Mutating a minibinder against the laminin G-like domain of NELL1

An exposed strand edge poses a mixed chemical problem. Its backbone needs hydrogen-bond partners in the right geometry, while the side chains around it, some greasy and some charged, each need suitable company. The site studied here was such an edge, flanked by a helix and loops, on the laminin G-like domain of mouse protein kinase C-binding protein NELL1. All structures and effects below were computed, and remain predictions that no measurement has checked.

The target sequence was: AFLFQDVQREIHSAPHVSEKLIQLFRNKSEFTFLATVQQKPSTSGVILSIRELEHSYFELESSGPREEIRYHYIHGGKPRTEALPYRMADGQWHKVALSVSASHLLLHVDCNRIYERVIDPPETNLPPGSNLWLGQRNQKHGFFKGIIQDGKIIFMPNGFITQCPNLNRTC

The starting 84-residue minibinder was: MRRRYKEKLKRALELLESGRFSISVAFELSFEDGRLFADLFIFFFDEDGDERPHRYAAFRLEDEEDLTEEERSLFEAILEALSR

A model of the two together, with the target as the first chain:
Amino acid sequence: AFLFQDVQREIHSAPHVSEKLIQLFRNKSEFTFLATVQQKPSTSGVILSIRELEHSYFELESSGPREEIRYHYIHGGKPRTEALPYRMADGQWHKVALSVSASHLLLHVDCNRIYERVIDPPETNLPPGSNLWLGQRNQKHGFFKGIIQDGKIIFMPNGFITQCPNLNRTC
Amino acid sequence: MRRRYKEKLKRALELLESGRFSISVAFELSFEDGRLFADLFIFFFDEDGDERPHRYAAFRLEDEEDLTEEERSLFEAILEALSR
């Protein structure tokens, strides 16, 4: 469990971890990000950001004031954002899973499929110098307030089944 | 510790090379003693339609410098296979 109360911190991947991240993301069209979070009510913060310099190639943000979960990515060299109405900054524990398969986005919260959206396919060929940030966007911004645990990136479109095995069933 | 990694890496490569499984990998993140760690896990799925992942082998990336030459070679082979 990661308690994020301080505003000044630098929680990011070491260079060799970043290099493996870049290697594993190369030419991928499918992945799932998973986390279990408890966010201080009405705050905004970034759960995870994978970025190089000024571009977030993957970023999951929860905004209490907007009552939105926001997914940021790159397509065709340009930033894109999917704003998904959901009030997660409420002080309660939530399981979050965001899955991408090419142009198909799924959001699960607490083992319920909340949103399914068509998106531009996210760029996954991360440039050299990309780093992973936990609980913040970059060195100075986007600090998450609360607890993040069980963070995981799985390179498959249905990674939510590791959090929520009953969702793997077919009718 | 070194015996643990060698055997896990050998088994993972054997499963990858068998061709009998759909395979995925995960970064699992942990925060210990004020530091961020990343663990690689390999997930295997049966070809017969069982979609429950078989979680196999954990490898902490921060331990990579402590790998033997054989362990590093196995690790690189696994990453190469997964990157295709």

In the starting model, the binder's first strand paired with the target through backbone hydrogen bonds from V25, F27 and L29 to target F155, I153 and G151, respectively. Its second strand and two of its helices added side-chain contacts. Each variant was built on, and compared with, the best design so far, called the baseline.

The first variant combined F27L and F43Y, and it was predicted to bind more tightly than the starting design. On the first strand, F27 had rested against target K20, L21 and L24. The smaller leucine kept only L24, along with the backbone bond to I153. On the second strand, F43 had only grazed target T162, whereas tyrosine, with its added hydroxyl, hydrogen-bonded to K152 and lay against K152, I154 and T162. Neither mutation could be credited alone, and both entered the baseline.

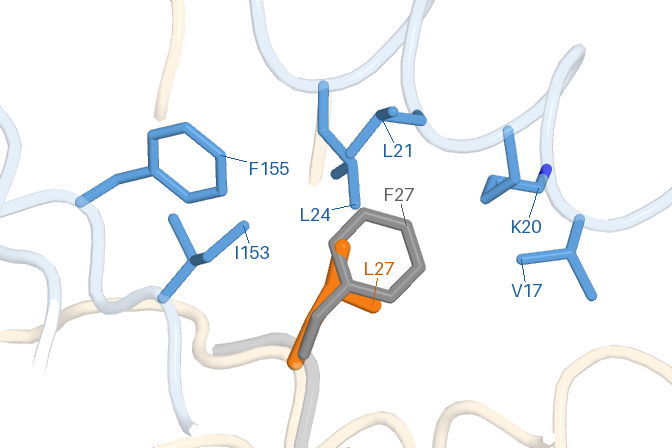
F27L is shown with the old side chain in gray, the new one in orange, and target V17, K20, L21, L24, I153 and F155 in blue. Only one of the repeated predictions is pictured each time, with dashes for its possible hydrogen bonds; some don't hold up in repeat predictions, and the text doesn't count them.

For E76S, the computed effect on binding was essentially null. This glutamate, on the binder's third helix, had hydrogen-bonded to target Q23, and the shorter serine made no lasting contact. The bond was probably worth little, as is common where water can take a partner's place. The baseline kept E76.

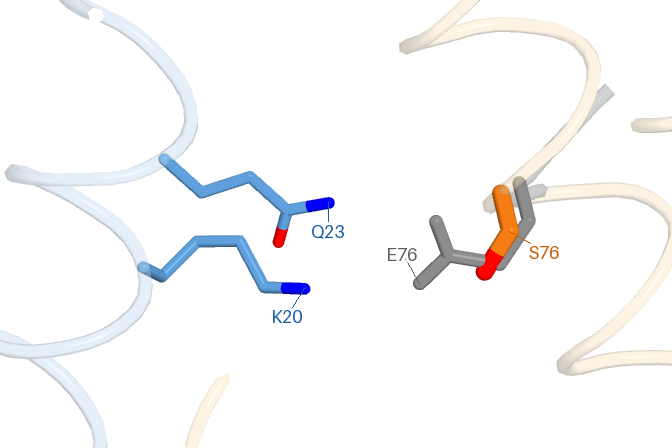
E76S is shown with target K20 and Q23.

The predicted effect of E64L was weaker binding. From the binder's second helix, E64 had formed a salt bridge with target K20 and a hydrogen bond with H16. Leucine could lean on K20 but offered neither interaction, and binder L61 also lost its backbone bond to H16. This part of the target helix appeared to prefer a polar, oppositely charged partner, and E64 stayed.

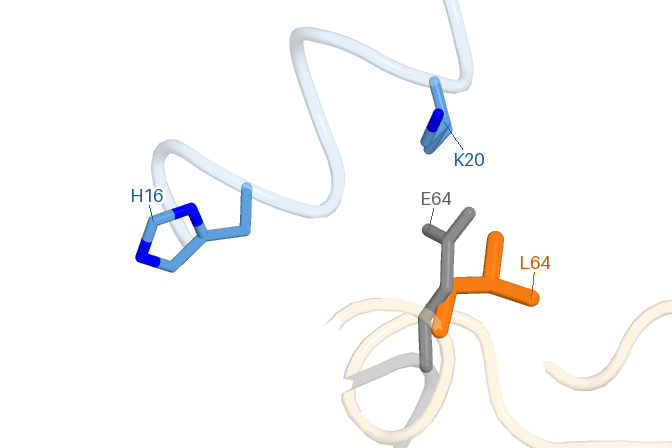
E64L is shown with target H16 and K20.

With F31I, the modelled grip on the target tightened. Toward the end of the first strand, phenylalanine had touched target F2 and I11. Isoleucine kept both and also reached F4 and L134, while binder L36 regained contact with I11. A compact, branched side chain apparently nestled into this hydrophobic cluster better than a flat ring, and it favors strand conformations as well. F31I was carried forward.

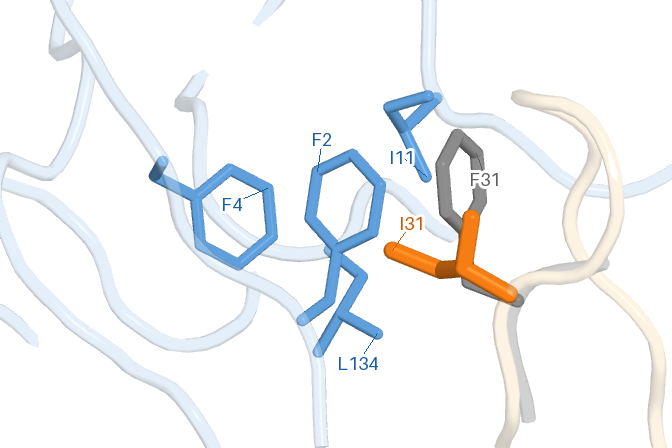
F31I is shown with target F2, F4, I11 and L134.

The L27Y variant was predicted to be a worse binder than the baseline. Tyrosine preserved the backbone bond to target I153, but exchanged leucine's contact with L24 for contacts with L21 and I153. Binder L79 also came away from target K20. A large ring tipped with a hydroxyl may have been awkward in the greasy space between the target's helix and strand. Leucine remained.

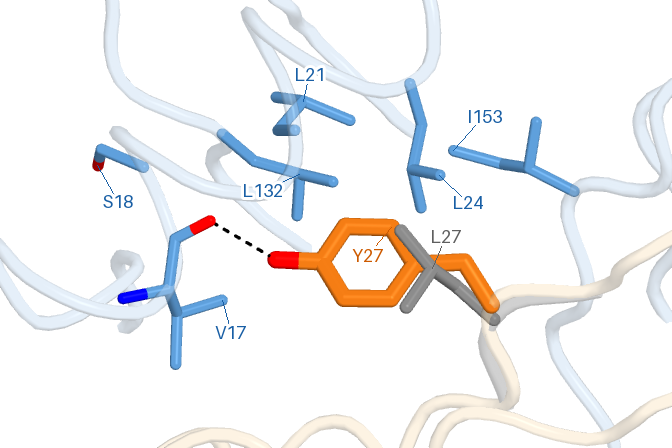
L27Y is shown with target V17, S18, L21, L24, L132 and I153.

When V25I was applied, binding was expected to stay about the same. Both residues made the first strand's backbone bond to target F155, but valine's side chain touched F155 and isoleucine's touched L24. One hydrophobic contact seemed simply to have replaced another, and the baseline did not change.

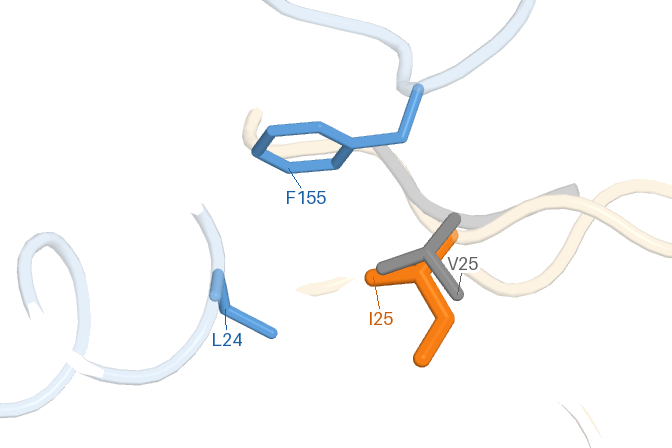
V25I is shown with target L24 and F155.

Together, A26L and L27Y gave a binder predicted to be far looser than the baseline. A26 had sat against target K152 and I154, and L27 against L24, but the variant could not be placed reliably, so its contacts were unknown. Because L27Y alone had cost less, the bulkier residue at 26 probably added to the damage, at least in this combination. Both mutations were dropped.

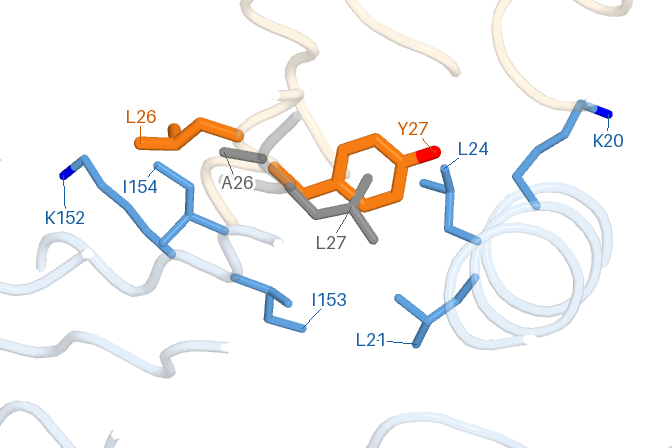
A26L and L27Y are shown with target K20, L21, L24, K152, I153 and I154.

The computed effect of A38W with L40M was strongly unfavorable. On the second strand, A38 had just brushed target V17, while tryptophan pressed on V17 and L132. Methionine kept L40's contact with target L24 and added K20. Meanwhile, binder L29 lost target L132 and binder L36 lost I11. The added bulk may have displaced packing that already fitted well, although the two mutations were not separated. Neither was kept.

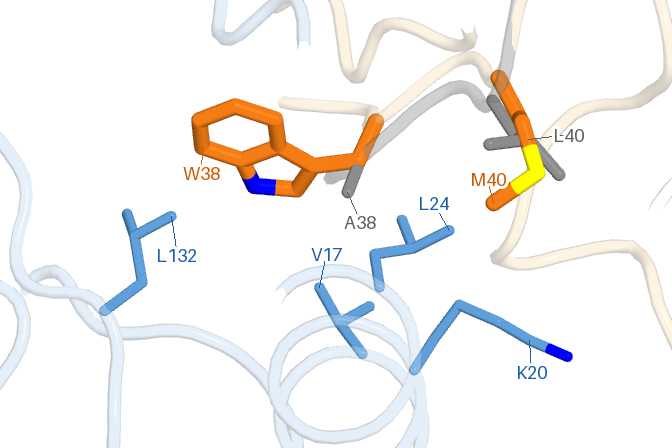
A38W and L40M are shown with target V17, K20, L24 and L132.

L27K was expected to make binding much weaker. Leucine had supplied a nonpolar contact with target L24 in the middle of the paired strand, and with lysine there was no trustworthy bound structure to inspect. A plausible cause was the cost of burying a charge beside target L21 and L24, with the positive K20 also nearby. The baseline retained L27.

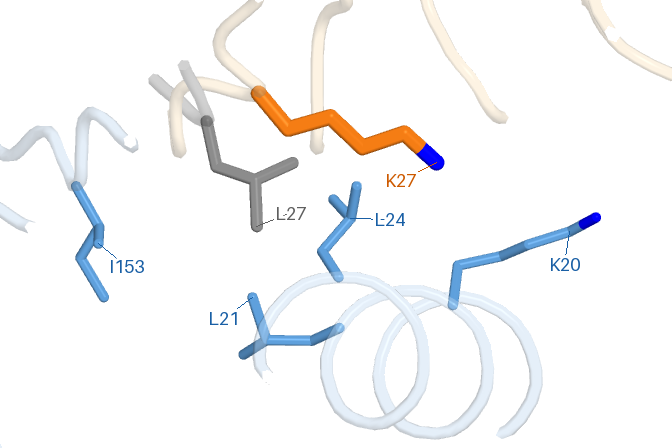
L27K is shown with target K20, L21, L24 and I153.

The predicted grip of the L36Y variant loosened sharply. From the second strand, leucine had fitted against target I11, H12, S13 and L134. Tyrosine held on to H12 and S13 but exchanged I11 and L134 for L132. Along the first strand, binder V25, L27 and I31 each lost a contact too, suggesting that the larger ring disturbed the seating of the whole sheet. The mutation was discarded.

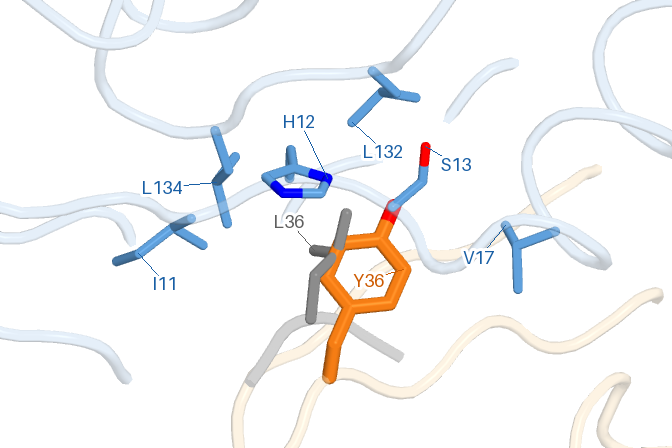
L36Y is shown with target I11, H12, S13, V17, L132 and L134.

The V25P variant was predicted to be a better binder than the baseline. Proline touched both target L24 and F155, whereas valine and isoleucine had each reached only one in the earlier comparison. Proline often disrupts strands because it lacks an amide hydrogen, but the backbone bond to F155 survived, as its carbonyl can still accept one. The ring may also have steadied the start of the strand. V25P joined the baseline.

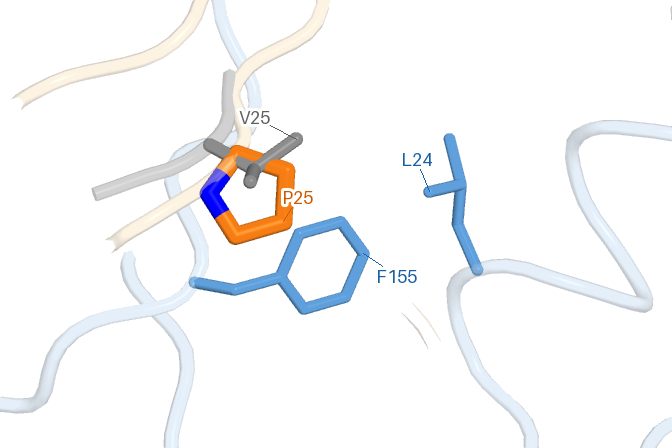
V25P is shown with target L24 and F155.

With L27I applied, predicted binding held roughly steady. Isoleucine kept the contact with target L24 and the backbone bond to I153, and additionally touched L21. Set beside the tyrosine and lysine results, this suggested that the position suited a medium-sized aliphatic residue, with some freedom in its branching. L27 was left in place.

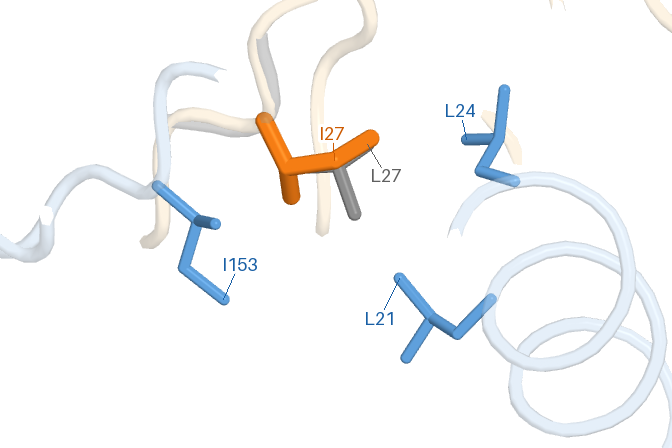
L27I is shown with target L21, L24 and I153.

L79P produced a binder expected to be looser than the baseline. Leucine had reached from the third helix to target K20, whose long hydrocarbon stem offers a surface for packing. Proline made no persistent contact, and binder P25 lost its side-chain contact with target F155. Within a helix, proline also breaks the backbone hydrogen-bond pattern, which may have compounded the loss. It was not adopted.

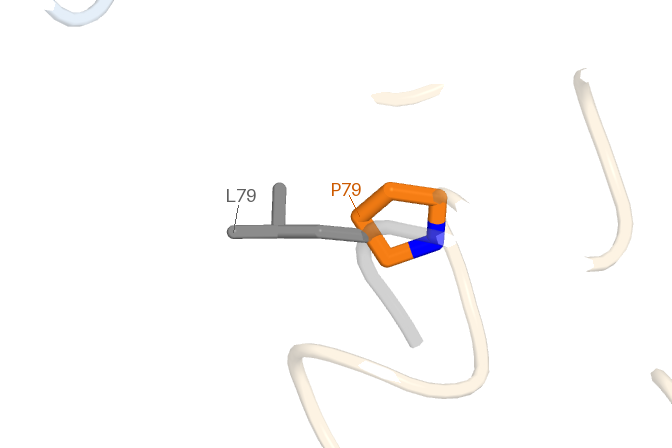
L79P is shown with the old binder laid onto the new pose, and no target residue is close enough to be drawn.

Pairing E64D with L82Y had an unfavorable computed effect on binding. Aspartate kept the negative charge but, being shorter, no longer bridged to target K20. On the third helix, tyrosine gave up L82's contact with target L24 for K28 and F155, and binder L79 lost K20. The missing salt bridge echoed E64L, but either mutation could have been responsible. The baseline stood.

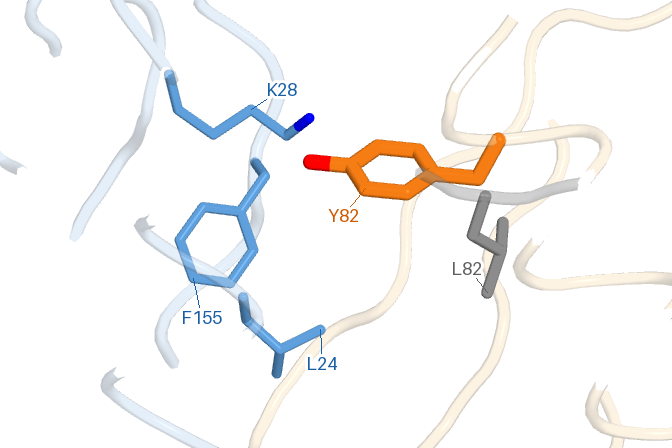
L82Y is shown with target L24, K28 and F155, with the old binder laid onto the new pose.

The predicted result of F41E was stronger binding. This second-strand phenylalanine had made no consistent contact with the target, whereas glutamate formed a salt bridge with target K152. Binder E28 also bridged to that lysine, and binder R55 no longer held its positive charge close to it. An unused ring had apparently given way to a useful complementary charge. F41E was carried forward.

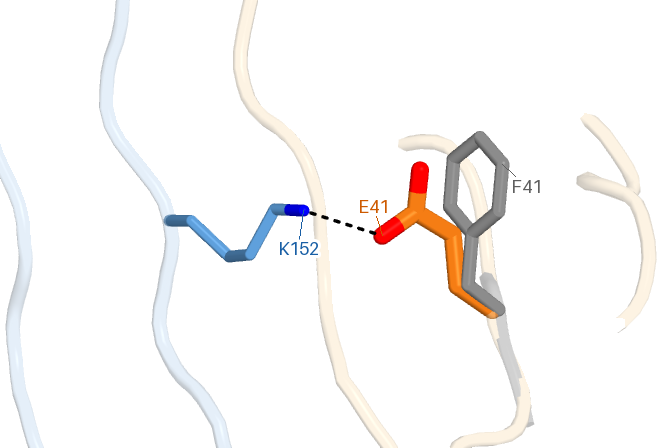
F41E is shown with target K152.

Under R35E, the modelled grip neither tightened nor loosened appreciably. Neither arginine nor glutamate at this second-strand position stayed in touch with the target, which probably explained why even a charge reversal mattered so little. R35 was retained.

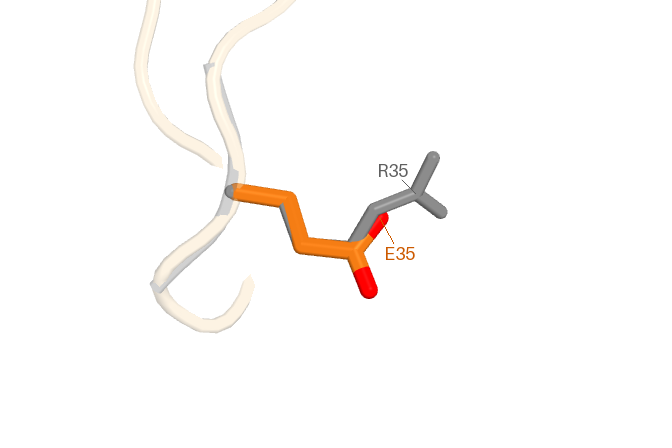
R35E is shown without target residues, as none is close enough to be drawn.

The E28L variant was predicted to be about as good a binder as the baseline. On the first strand, leucine still lay against target K152 but could not form glutamate's salt bridge. With binder E41 and Y43 available to that lysine, the bridge may have been redundant. The baseline kept E28.

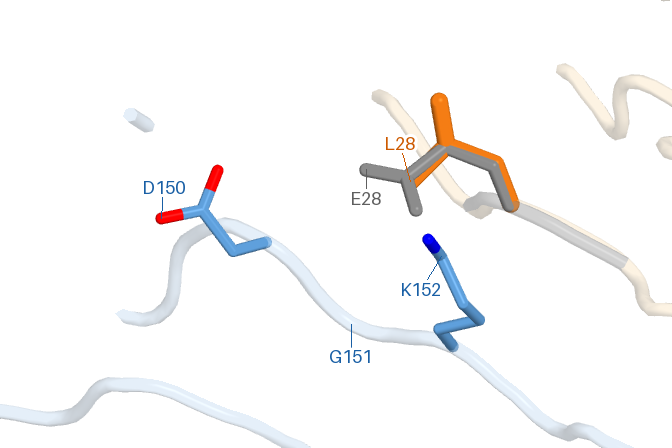
E28L is shown with target D150, G151 and K152.

When Y43E was applied, binding was expected to weaken. Tyrosine had hydrogen-bonded to target K152 while covering I154 and T162. Glutamate, despite its complementary charge, made no stable contact, and binder S24 lost its hydrogen bond to the backbone of target F155. The ring's reach and packing seemed more valuable here than another acid near K152, so Y43 stayed.

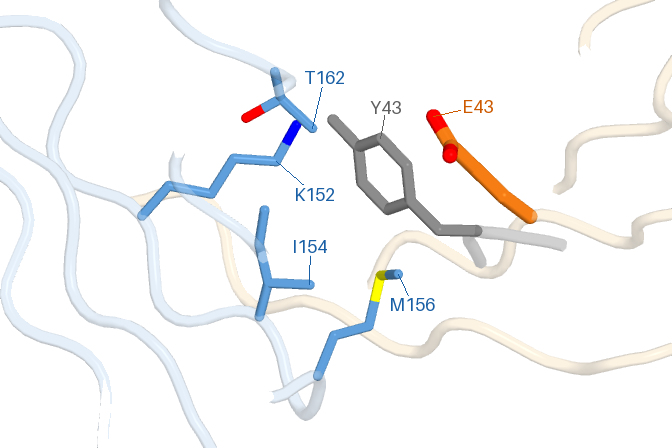
Y43E is shown with target K152, I154, M156 and T162.

The best design overall carried V25P, F27L, F31I, F41E and F43Y. It was predicted to bind far better than the starting design, with a confidently modelled interface.

Its sequence was: MRRRYKEKLKRALELLESGRFSISPALELSIEDGRLFADLEIYFFDEDGDERPHRYAAFRLEDEEDLTEEERSLFEAILEALSR

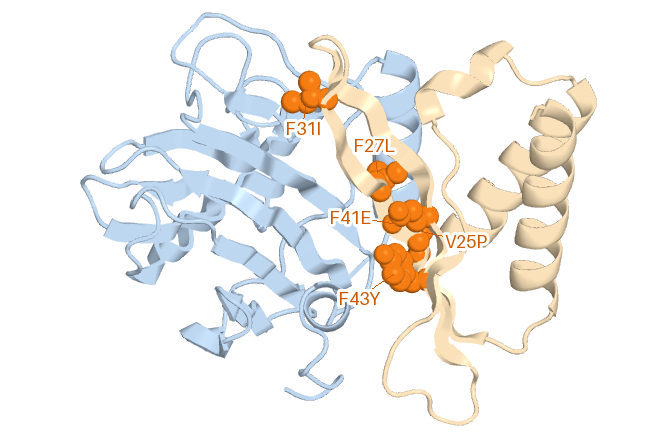
The whole final complex is shown with the target in pale blue, the binder in pale orange, and side chains that differ from the start as orange spheres.

For this target, the predictions favored a binder strand paired through positions 25, 27 and 29 with target F155, I153 and G151, and lined with nonpolar side chains of modest size. That meant proline at 25, leucine or isoleucine at 27, probably a small residue at 26, and isoleucine at 31 with leucine at 36 for the patch around target I11 and L134. Around target K152, they favored glutamate at 41 and tyrosine at 43, while target K20 was best served by glutamate at 64 and leucine at 79. Binder L29, F45, R52, P53 and L61 also lined the final interface but were never varied, whereas 28, 35 and 76 tolerated the substitutions tried.

The predictions argued against tyrosine at 27 or 36, lysine at 27, enlarging 38 and 40 together, proline at 79, removing the charge at 64, and trading the ring at 43 for an acid. Extra bulk seemed less useful than a close fit, and added charge helped where it actually reached a partner.